# Designing a minibinder for a bacterial GIY-YIG domain-containing protein

How can a small protein satisfy both the hydrogen-bonding groups of a strand and the oily side chains of nearby helices? This site on a bacterial GIY-YIG domain-containing protein presents both, along with several charged residues.

Target sequence: MRYYAYIIHSKLTNKSYTGITIDLDRRIEEHNRLISATSWTKGVTDFEYVFCTQVEDRATARLLEVYLKSGIGRQFKNLL

Starting binder, 83 residues: MKLVDPQVFSVKIDGKEFDANISLSRKGNRLFPTAVVIRGNRIVLLAAYEPVKDPDDLDAYARKFAKKALREARRKEKELGLQ

A model of the two together, with the target as the first chain:
Amino acid sequence: MRYYAYIIHSKLTNKSYTGITIDLDRRIEEHNRLISATSWTKGVTDFEYVFCTQVEDRATARLLEVYLKSGIGRQFKNLL
Amino acid sequence: MKLVDPQVFSVKIDGKEFDANISLSRKGNRLFPTAVVIRGNRIVLLAAYEPVKDPDDLDAYARKFAKKALREARRKEKELGLQ
Repeated sequence: MRYYAYIIHSKLTNKSYTGITIDLDRRIEEHNRLISATSWTKGVTDFEYVFCTQVEDRATARLLEVYLKSGIGRQFKNLL
Repeated sequence: MKLVDPQVFSVKIDGKEFDANISLSRKGNRLFPTAVVIRGNRIVLLAAYEPVKDPDDLDAYARKFAKKALREARRKEKELGLQ
């Protein structure tokens, strides 16, 4: 099953969020509405993708998510 | 990167040492390539490359970055003393 690892960013709030999903369009719509399960993104309506990549399975997507949330991932995010 | 019309293309090349996963994300008439190089259960390289306008052949374009990413991953592991 196709999975995505992604980073979204809001210019209005300067908030960023890293996650995984099978449906990029649905996921950013969820984040930009007030129905997000994540309290960090609640109330933000201008998230845009600043990074996304597709991988073959959930385990690899999860690995990427963890990597992106680490110190090394922070350095990568600064290049975006 | 805004996913107005995303096209994602994943190419798996060379199963001996590394697997290179290339994703192409579209924004307007430009494609934004990213590479993930994996060895076993470890991420060796995560790279973003300069976007390009309307490449002629998506498969050839993705394979070009897969080769580049594999070379970078091998170089990085050599510099760190990994094999």

Every structure and binding outcome here comes from computation, with nothing measured experimentally.

Initially, binder Met1, Leu3, Val8, Ser23 and Thr34 meet the target strand spanning Tyr49 to Gln54, while binder Val36, Ile43 and Leu46 cover a helical patch around target Leu64 and Tyr67. Changes always refer to the binder, and each round starts from the baseline, the best design so far.

## Round 1: Ser23→Leu + Leu46→Tyr + Ala48→Tyr

What do larger side chains on strands 2 and 4 do?

Result: A large predicted loss, with no reliable placement of the binder. In the baseline, Ser23 hydrogen-bonds to target Thr53, and Leu46 nestles among target Phe51, Tyr67, Leu68 and Phe76. Leucine lacks serine's hydroxyl, and the tyrosines may crowd the interface.

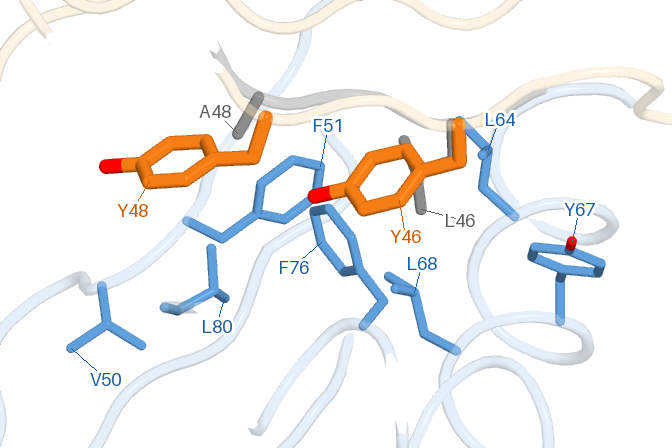
Leu46→Tyr + Ala48→Tyr overlaid on the baseline pose near target Phe51, Tyr67 and Phe76, with old side chains gray, new ones orange and target residues blue. Dashes in these pictures mark polar contacts in a single prediction; the discussion ignores those that don't recur across predictions.

## Round 2: Lys2→Leu + Asn41→Thr + Ala48→Phe

How does a more hydrophobic binder fare?

Result: The modelled interaction gets much weaker, leaving no dependable pose. Originally, Lys2 has no lasting contact, Asn41 grazes target Leu63, and Ala48 grazes target Phe76 and Leu80. An aromatic ring may not fit at position 48.

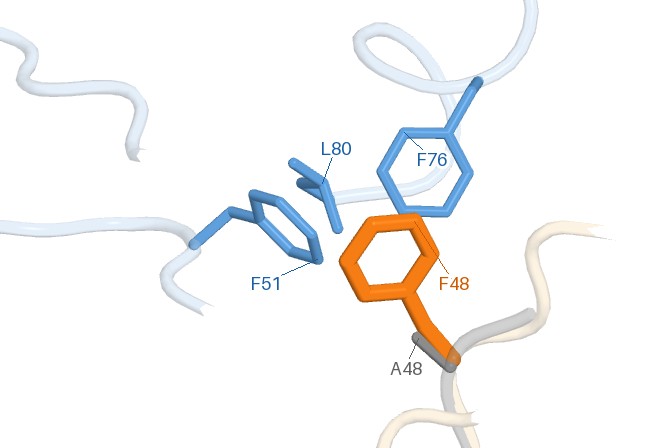
Ala48→Phe overlaid on the baseline pose near target Phe51, Phe76 and Leu80.

## Round 3: Phe9→Asn + Ile43→Leu + Ala48→Tyr

What if strand 1 loses a ring and strand 4 gains one?

Result: This is a far poorer predicted binder, with uncertain placement. Baseline Ile43 rests against target Leu63, Leu64 and Tyr67, while Phe9 has no regular target partner. Bulk at position 48 is again a suspect, although it never changes alone.

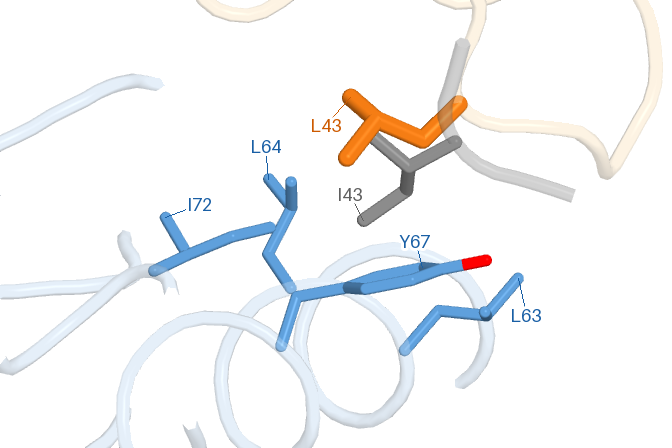
Ile43→Leu beside target Leu63, Leu64 and Tyr67.

## Round 4: Asn41→Glu + Ile43→Met

What comes of an acidic loop residue and an unbranched neighbor?

Result: The pair is predicted to weaken binding. Glu41 only brushes the target. Met43 keeps target Leu64 and Tyr67, adding a backbone hydrogen bond to the latter, but loses target Leu63. Binder Leu46 also parts from target Tyr67. Isoleucine's branched shape may fit better.

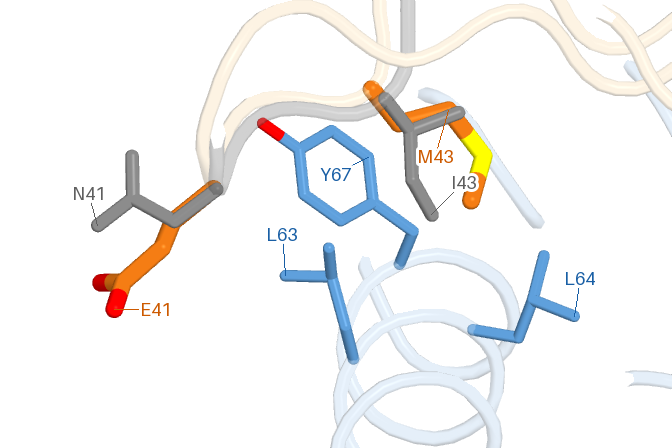
Asn41→Glu + Ile43→Met beside target Leu63, Leu64 and Tyr67.

## Round 5: Arg42→Met + Leu46→Lys

What happens when a positive charge moves along strand 4?

Result: The modelled interface deteriorates sharply, and no trustworthy pose emerges. Arg42 only skims target Leu63, whereas Leu46 occupies a hydrophobic cluster, where burying lysine's charge is probably costly.

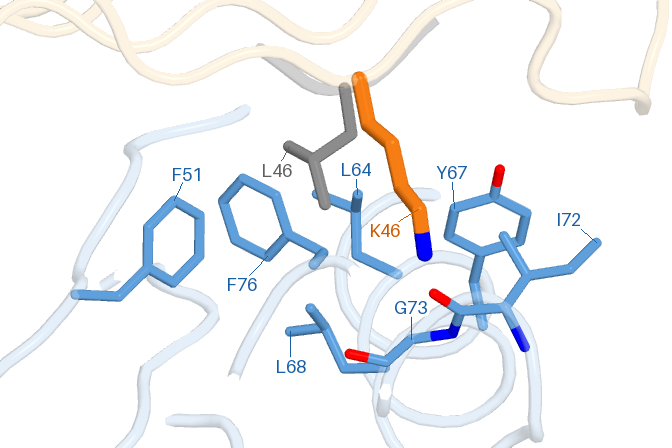
Leu46→Lys overlaid on the baseline pose among target Phe51, Tyr67, Leu68 and Phe76.

## Round 6: Ser25→Met + Ile38→Phe + Asn41→Asp

How does nonpolar bulk on the middle strands fare alongside a loop acid?

Result: A predicted gain, and this becomes the baseline. Ser25 barely reaches target Cys52, but Met25 lies along target Tyr49, Val50, Phe51 and Cys52. Phe38 turns a glancing contact with target Thr60 into packing against target Thr60, Leu63 and Leu64. Asp41 stays peripheral, and the pose shifts. Burying more nonpolar surface plausibly helps, though no single change can be credited.

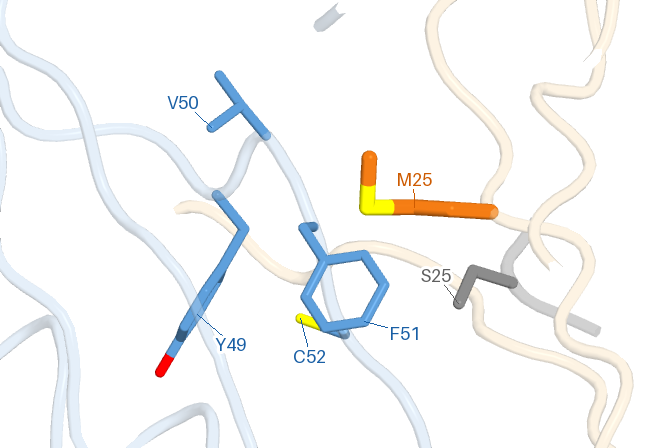
Ser25→Met beside target Tyr49, Val50, Phe51 and Cys52.

## Round 7: Ser23→Trp + Met25→Trp

What do two tryptophans do on strand 2?

Result: Predicted binding weakens greatly, with no convincing pose. The serine that hydrogen-bonds to target Thr53 and the flexible methionine both give way to rigid rings, probably too bulky together for the target strand.

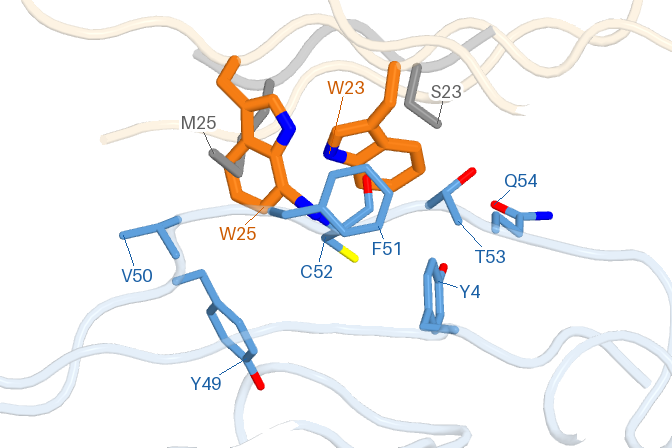
Ser23→Trp + Met25→Trp along target Tyr49 to Gln54.

## Round 8: Leu3→Pro + Ile43→His + Ala47→Val

How do the outer strands respond to these replacements?

Result: The predicted loss is large. Pro3 loses the contact Leu3 has with target Glu29 in this baseline. His43 keeps target Tyr67 but abandons target Leu63 and Leu64, which may suit its polar ring poorly. Val47, like alanine, merely grazes target Phe76.

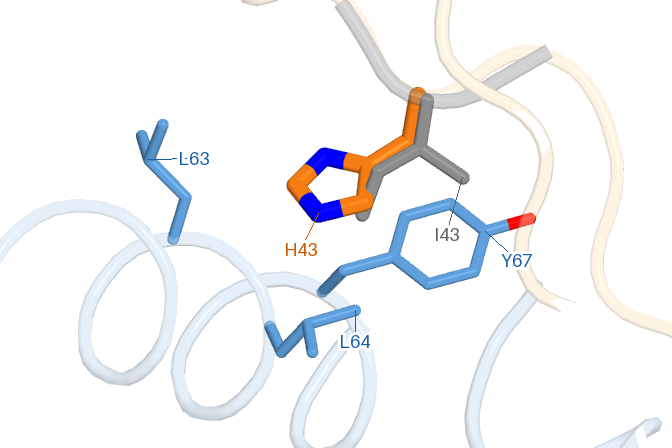
Ile43→His beside target Leu63, Leu64 and Tyr67.

## Round 9: Lys27→Asn + Ile43→Thr

What follows from two smaller, neutral polar residues?

Result: A much poorer predicted binder, which cannot be placed reliably. Lys27 only skims the target strand in the baseline. Threonine retains isoleucine's branching but offers less hydrocarbon to target Leu63, Leu64 and Tyr67, a likely liability.

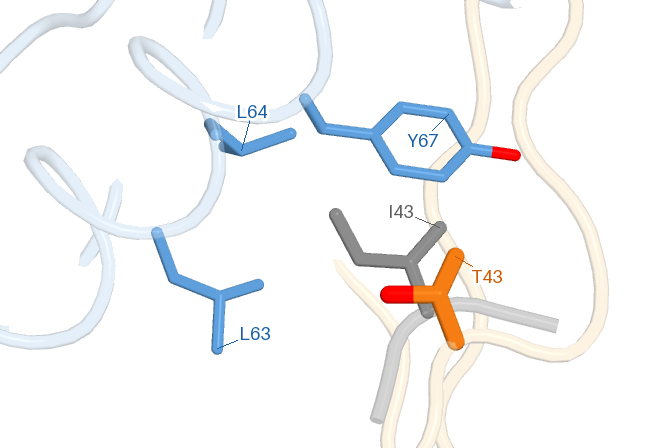
Ile43→Thr overlaid on the baseline pose near target Leu63, Leu64 and Tyr67.

## Round 10: Ser10→Lys + Phe18→Tyr

What do a charge on strand 1 and a hydroxyl on strand 2 bring?

Result: The modelled interaction gets stronger, and both changes carry forward. Lys10 gives up serine's hydrogen bond to the target Gln54 backbone, and neither new residue steadily touches the target. The pose shifts, bringing binder Met1 onto target Val50 and binder Leu3 onto target Tyr4 and Cys52, and separating binder Asp5 from like-charged target Asp25. The benefit may therefore be indirect.

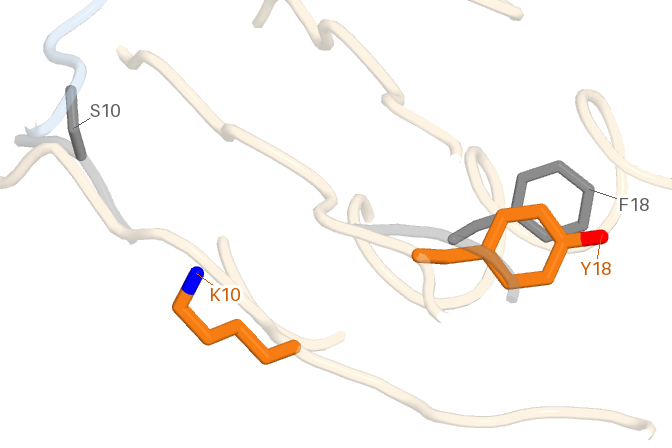
Ser10→Lys + Phe18→Tyr with the old binder overlaid on the new pose and no target residue close enough to draw.

## Round 11: Leu3→Ile + Leu46→Val

Does branching nearer the backbone matter?

Result: The modelled interface deteriorates. Ile3 adds target Leu24 and Thr53, while Val46 trades target Leu68 for Phe51. Binder Met1 leaves target Val50, and binder Ser23 loses its hydrogen bond to the target Cys52 backbone. These losses may outweigh the additions.

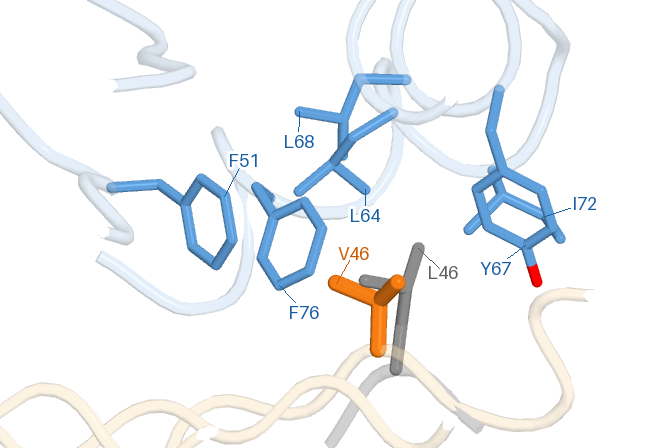
Leu46→Val among target Phe51, Tyr67, Leu68 and Phe76.

## Round 12: Asn21→His + Leu46→Phe

How do rings at these two strand positions fare?

Result: They are predicted to weaken binding substantially. Yet His21 keeps the hydrogen bond to the target Gln54 backbone and adds target Val55, while Phe46 adds target Phe51 and Leu64. The contacts do not explain the loss.

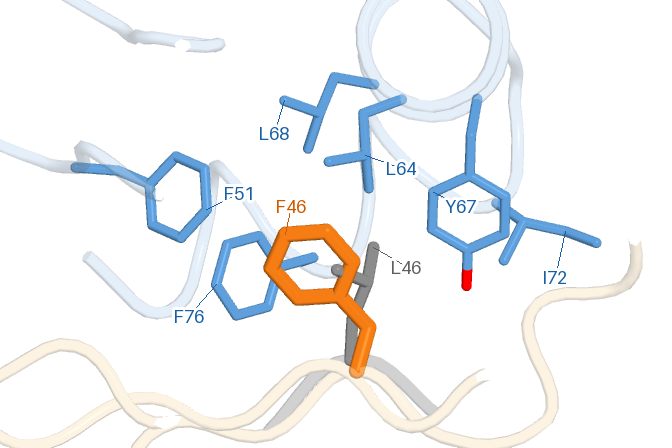
Leu46→Phe among target Phe51, Leu64, Tyr67, Leu68 and Phe76.

## Round 13: Lys12→Thr + Lys27→Arg + Glu77→Leu

What does replacing three charged residues do?

Result: Predicted binding weakens. In this comparison, either residue at position 27 forms a salt bridge with target Glu48 near like-charged target Lys11. Positions 12 and 77 stay off the interface, but binder Val36 loses target Leu64, suggesting an indirect effect.

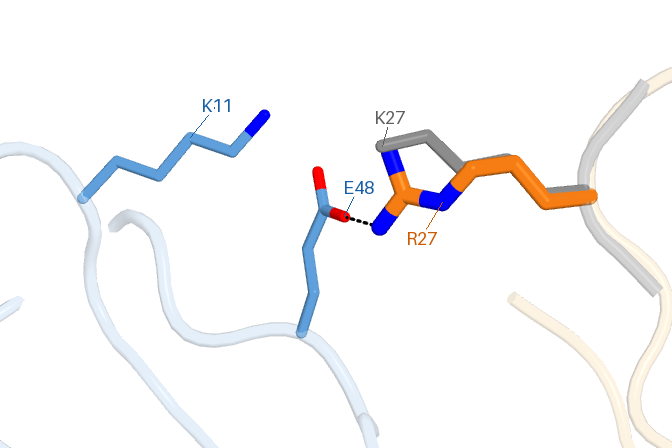
Lys27→Arg near target Lys11 and Glu48.

## Round 14: Pro6→Ala + Val8→Ile + Asp19→Asn

What is the effect of modest substitutions on strands 1 and 2?

Result: The modelled interface improves, giving a new baseline. Where Val8 only brushes target Gln54, Ile8 packs against target Val55 and Glu56. Asn19 hydrogen-bonds to that glutamate, which aspartate's charge would tend to repel. Together these may outweigh Ala6's reduced contact with target Gln54 and binder Thr34's loss of target Phe76.

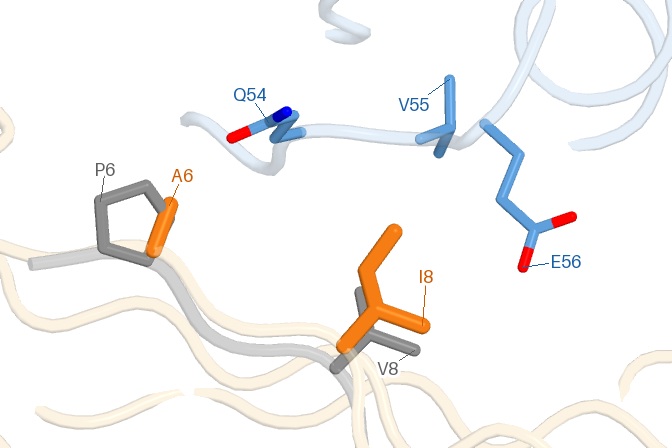
Pro6→Ala + Val8→Ile beside target Gln54, Val55 and Glu56.

## Round 15: Glu17→Asn + Lys27→Arg + Glu77→Leu

What if arginine arrives as two acids leave?

Result: A predicted loss. Arg27 pairs with target Glu48, and positions 17 and 77 remain without steady partners. However, binder Ser23 loses its hydrogen bond to target Thr53, and binder Met25 and Val36 lose target Phe51 and Leu64, respectively. The salt bridge apparently cannot compensate.

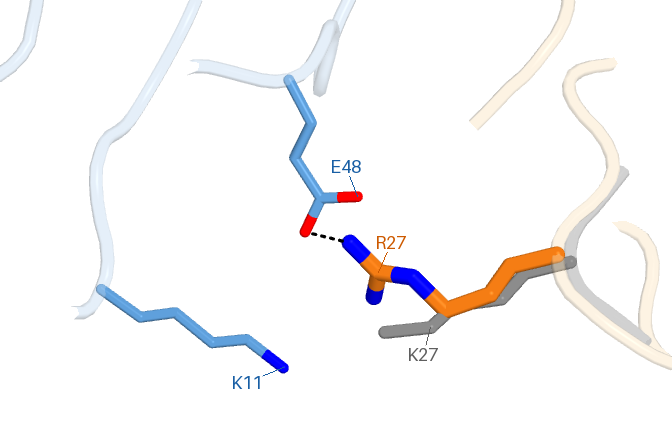
Lys27→Arg beside target Lys11 and Glu48.

## Round 16: Ala6→Trp + Val36→Pro + Phe38→Met

How does reshaping strands 1 and 3 turn out?

Result: The modelled interaction gets far weaker. Trp6 gains a hydrogen bond to the target Gln54 backbone, Pro36 keeps target Leu64, and Met38 keeps target Thr60. Binder Leu3 and Ile8 lose target Leu24 and Val55, respectively. Proline, lacking a backbone amide hydrogen, may disturb the sheet.

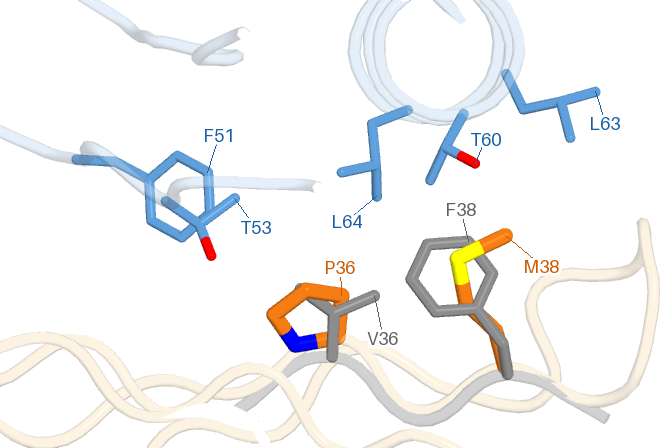
Val36→Pro + Phe38→Met near target Thr53, Thr60 and Leu64.

## Round 17: Lys12→Glu + Phe32→His + Glu72→Gln

What do a charge reversal and two polar replacements do?

Result: Predicted binding is essentially unchanged, and the baseline stays. None of these positions steadily contacts the target before or after, consistent with their tolerance.

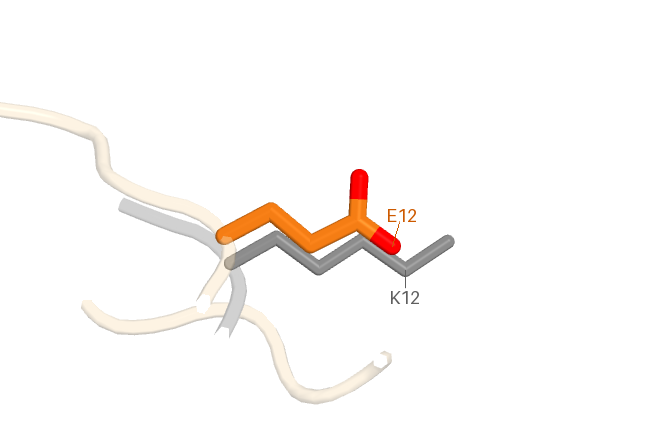
Lys12→Glu, with no target residue near enough to draw.

## Round 18: Asp5→Lys + Ile13→Ala + Lys27→Arg

How does arginine fare with two strand 1 changes?

Result: The modelled interaction holds about level, so nothing carries forward. Arg27 forms a salt bridge with target Glu48 but remains near target Lys11, so attraction and repulsion may offset. Positions 5 and 13 make no lasting target contact.

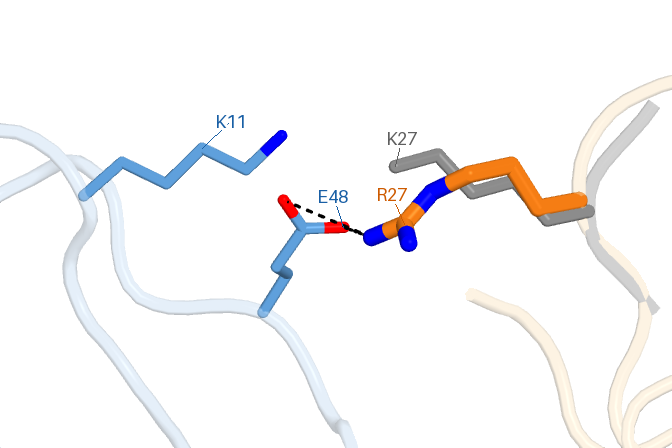
Lys27→Arg with target Lys11 and Glu48.

## Round 19: Gln7→Arg + Lys27→Arg + Glu77→Leu

What comes of two arginines and a leucine in the helix?

Result: This is a poorer predicted binder. Arg27 pairs with target Glu48, while Arg7 and Leu77 lack steady contacts. Binder Ser23 again loses its hydrogen bond to target Thr53, and binder Val36 leaves target Leu64. Every losing Arg27 variant includes Glu77→Leu and the neutral one does not, which implicates the helix change without isolating it.

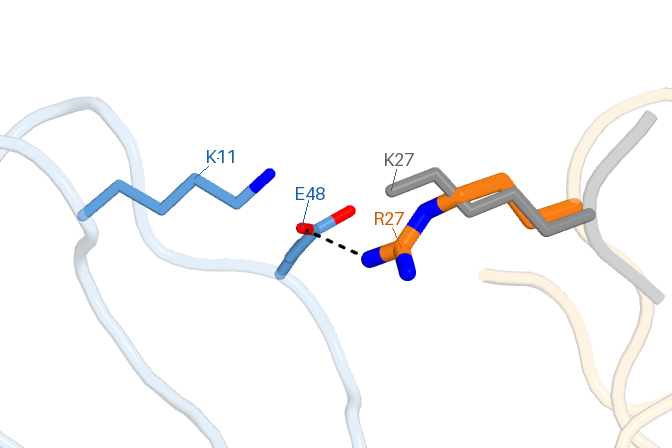
Lys27→Arg alongside target Lys11 and Glu48.

## What this target wants

The best design comes from round 14 and is a far better predicted binder than the start. It carries Pro6→Ala + Val8→Ile + Ser10→Lys + Phe18→Tyr + Asp19→Asn + Ser25→Met + Ile38→Phe + Asn41→Asp.

Final sequence: MKLVDAQIFKVKIDGKEYNANISLMRKGNRLFPTAVVFRGDRIVLLAAYEPVKDPDDLDAYARKFAKKALREARRKEKELGLQ

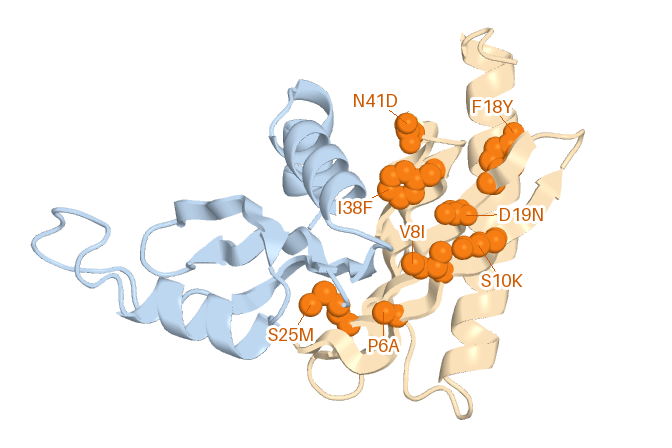
The final complex, with the target pale blue, the binder pale orange and side chains differing from the start as orange spheres.

Along the target strand, the predictions favor compact hydrogen-bonding side chains: binder Asn21 for the target Gln54 backbone, and binder Ser23 for target Cys52 and Thr53. Nonpolar binder Met1, Leu3, Ile8 and Met25 pack along the same stretch, with binder Thr34 on target Phe51. Target Glu56 takes a hydrogen bond from binder Asn19 and, in the final model, a salt bridge from binder Lys10.

On the helical patch, the predictions favor well-fitted hydrophobic residues: binder Val36, Phe38, Ile43 and Leu46. Every variant replacing Ile43 or Leu46 fares worse, though always alongside other changes.

With the same caveat, they disfavor aromatics at binder position 48, paired tryptophans at 23 and 25, proline at 3 or 36, and leucine at 77. Extra contacts alone do not guarantee a predicted gain.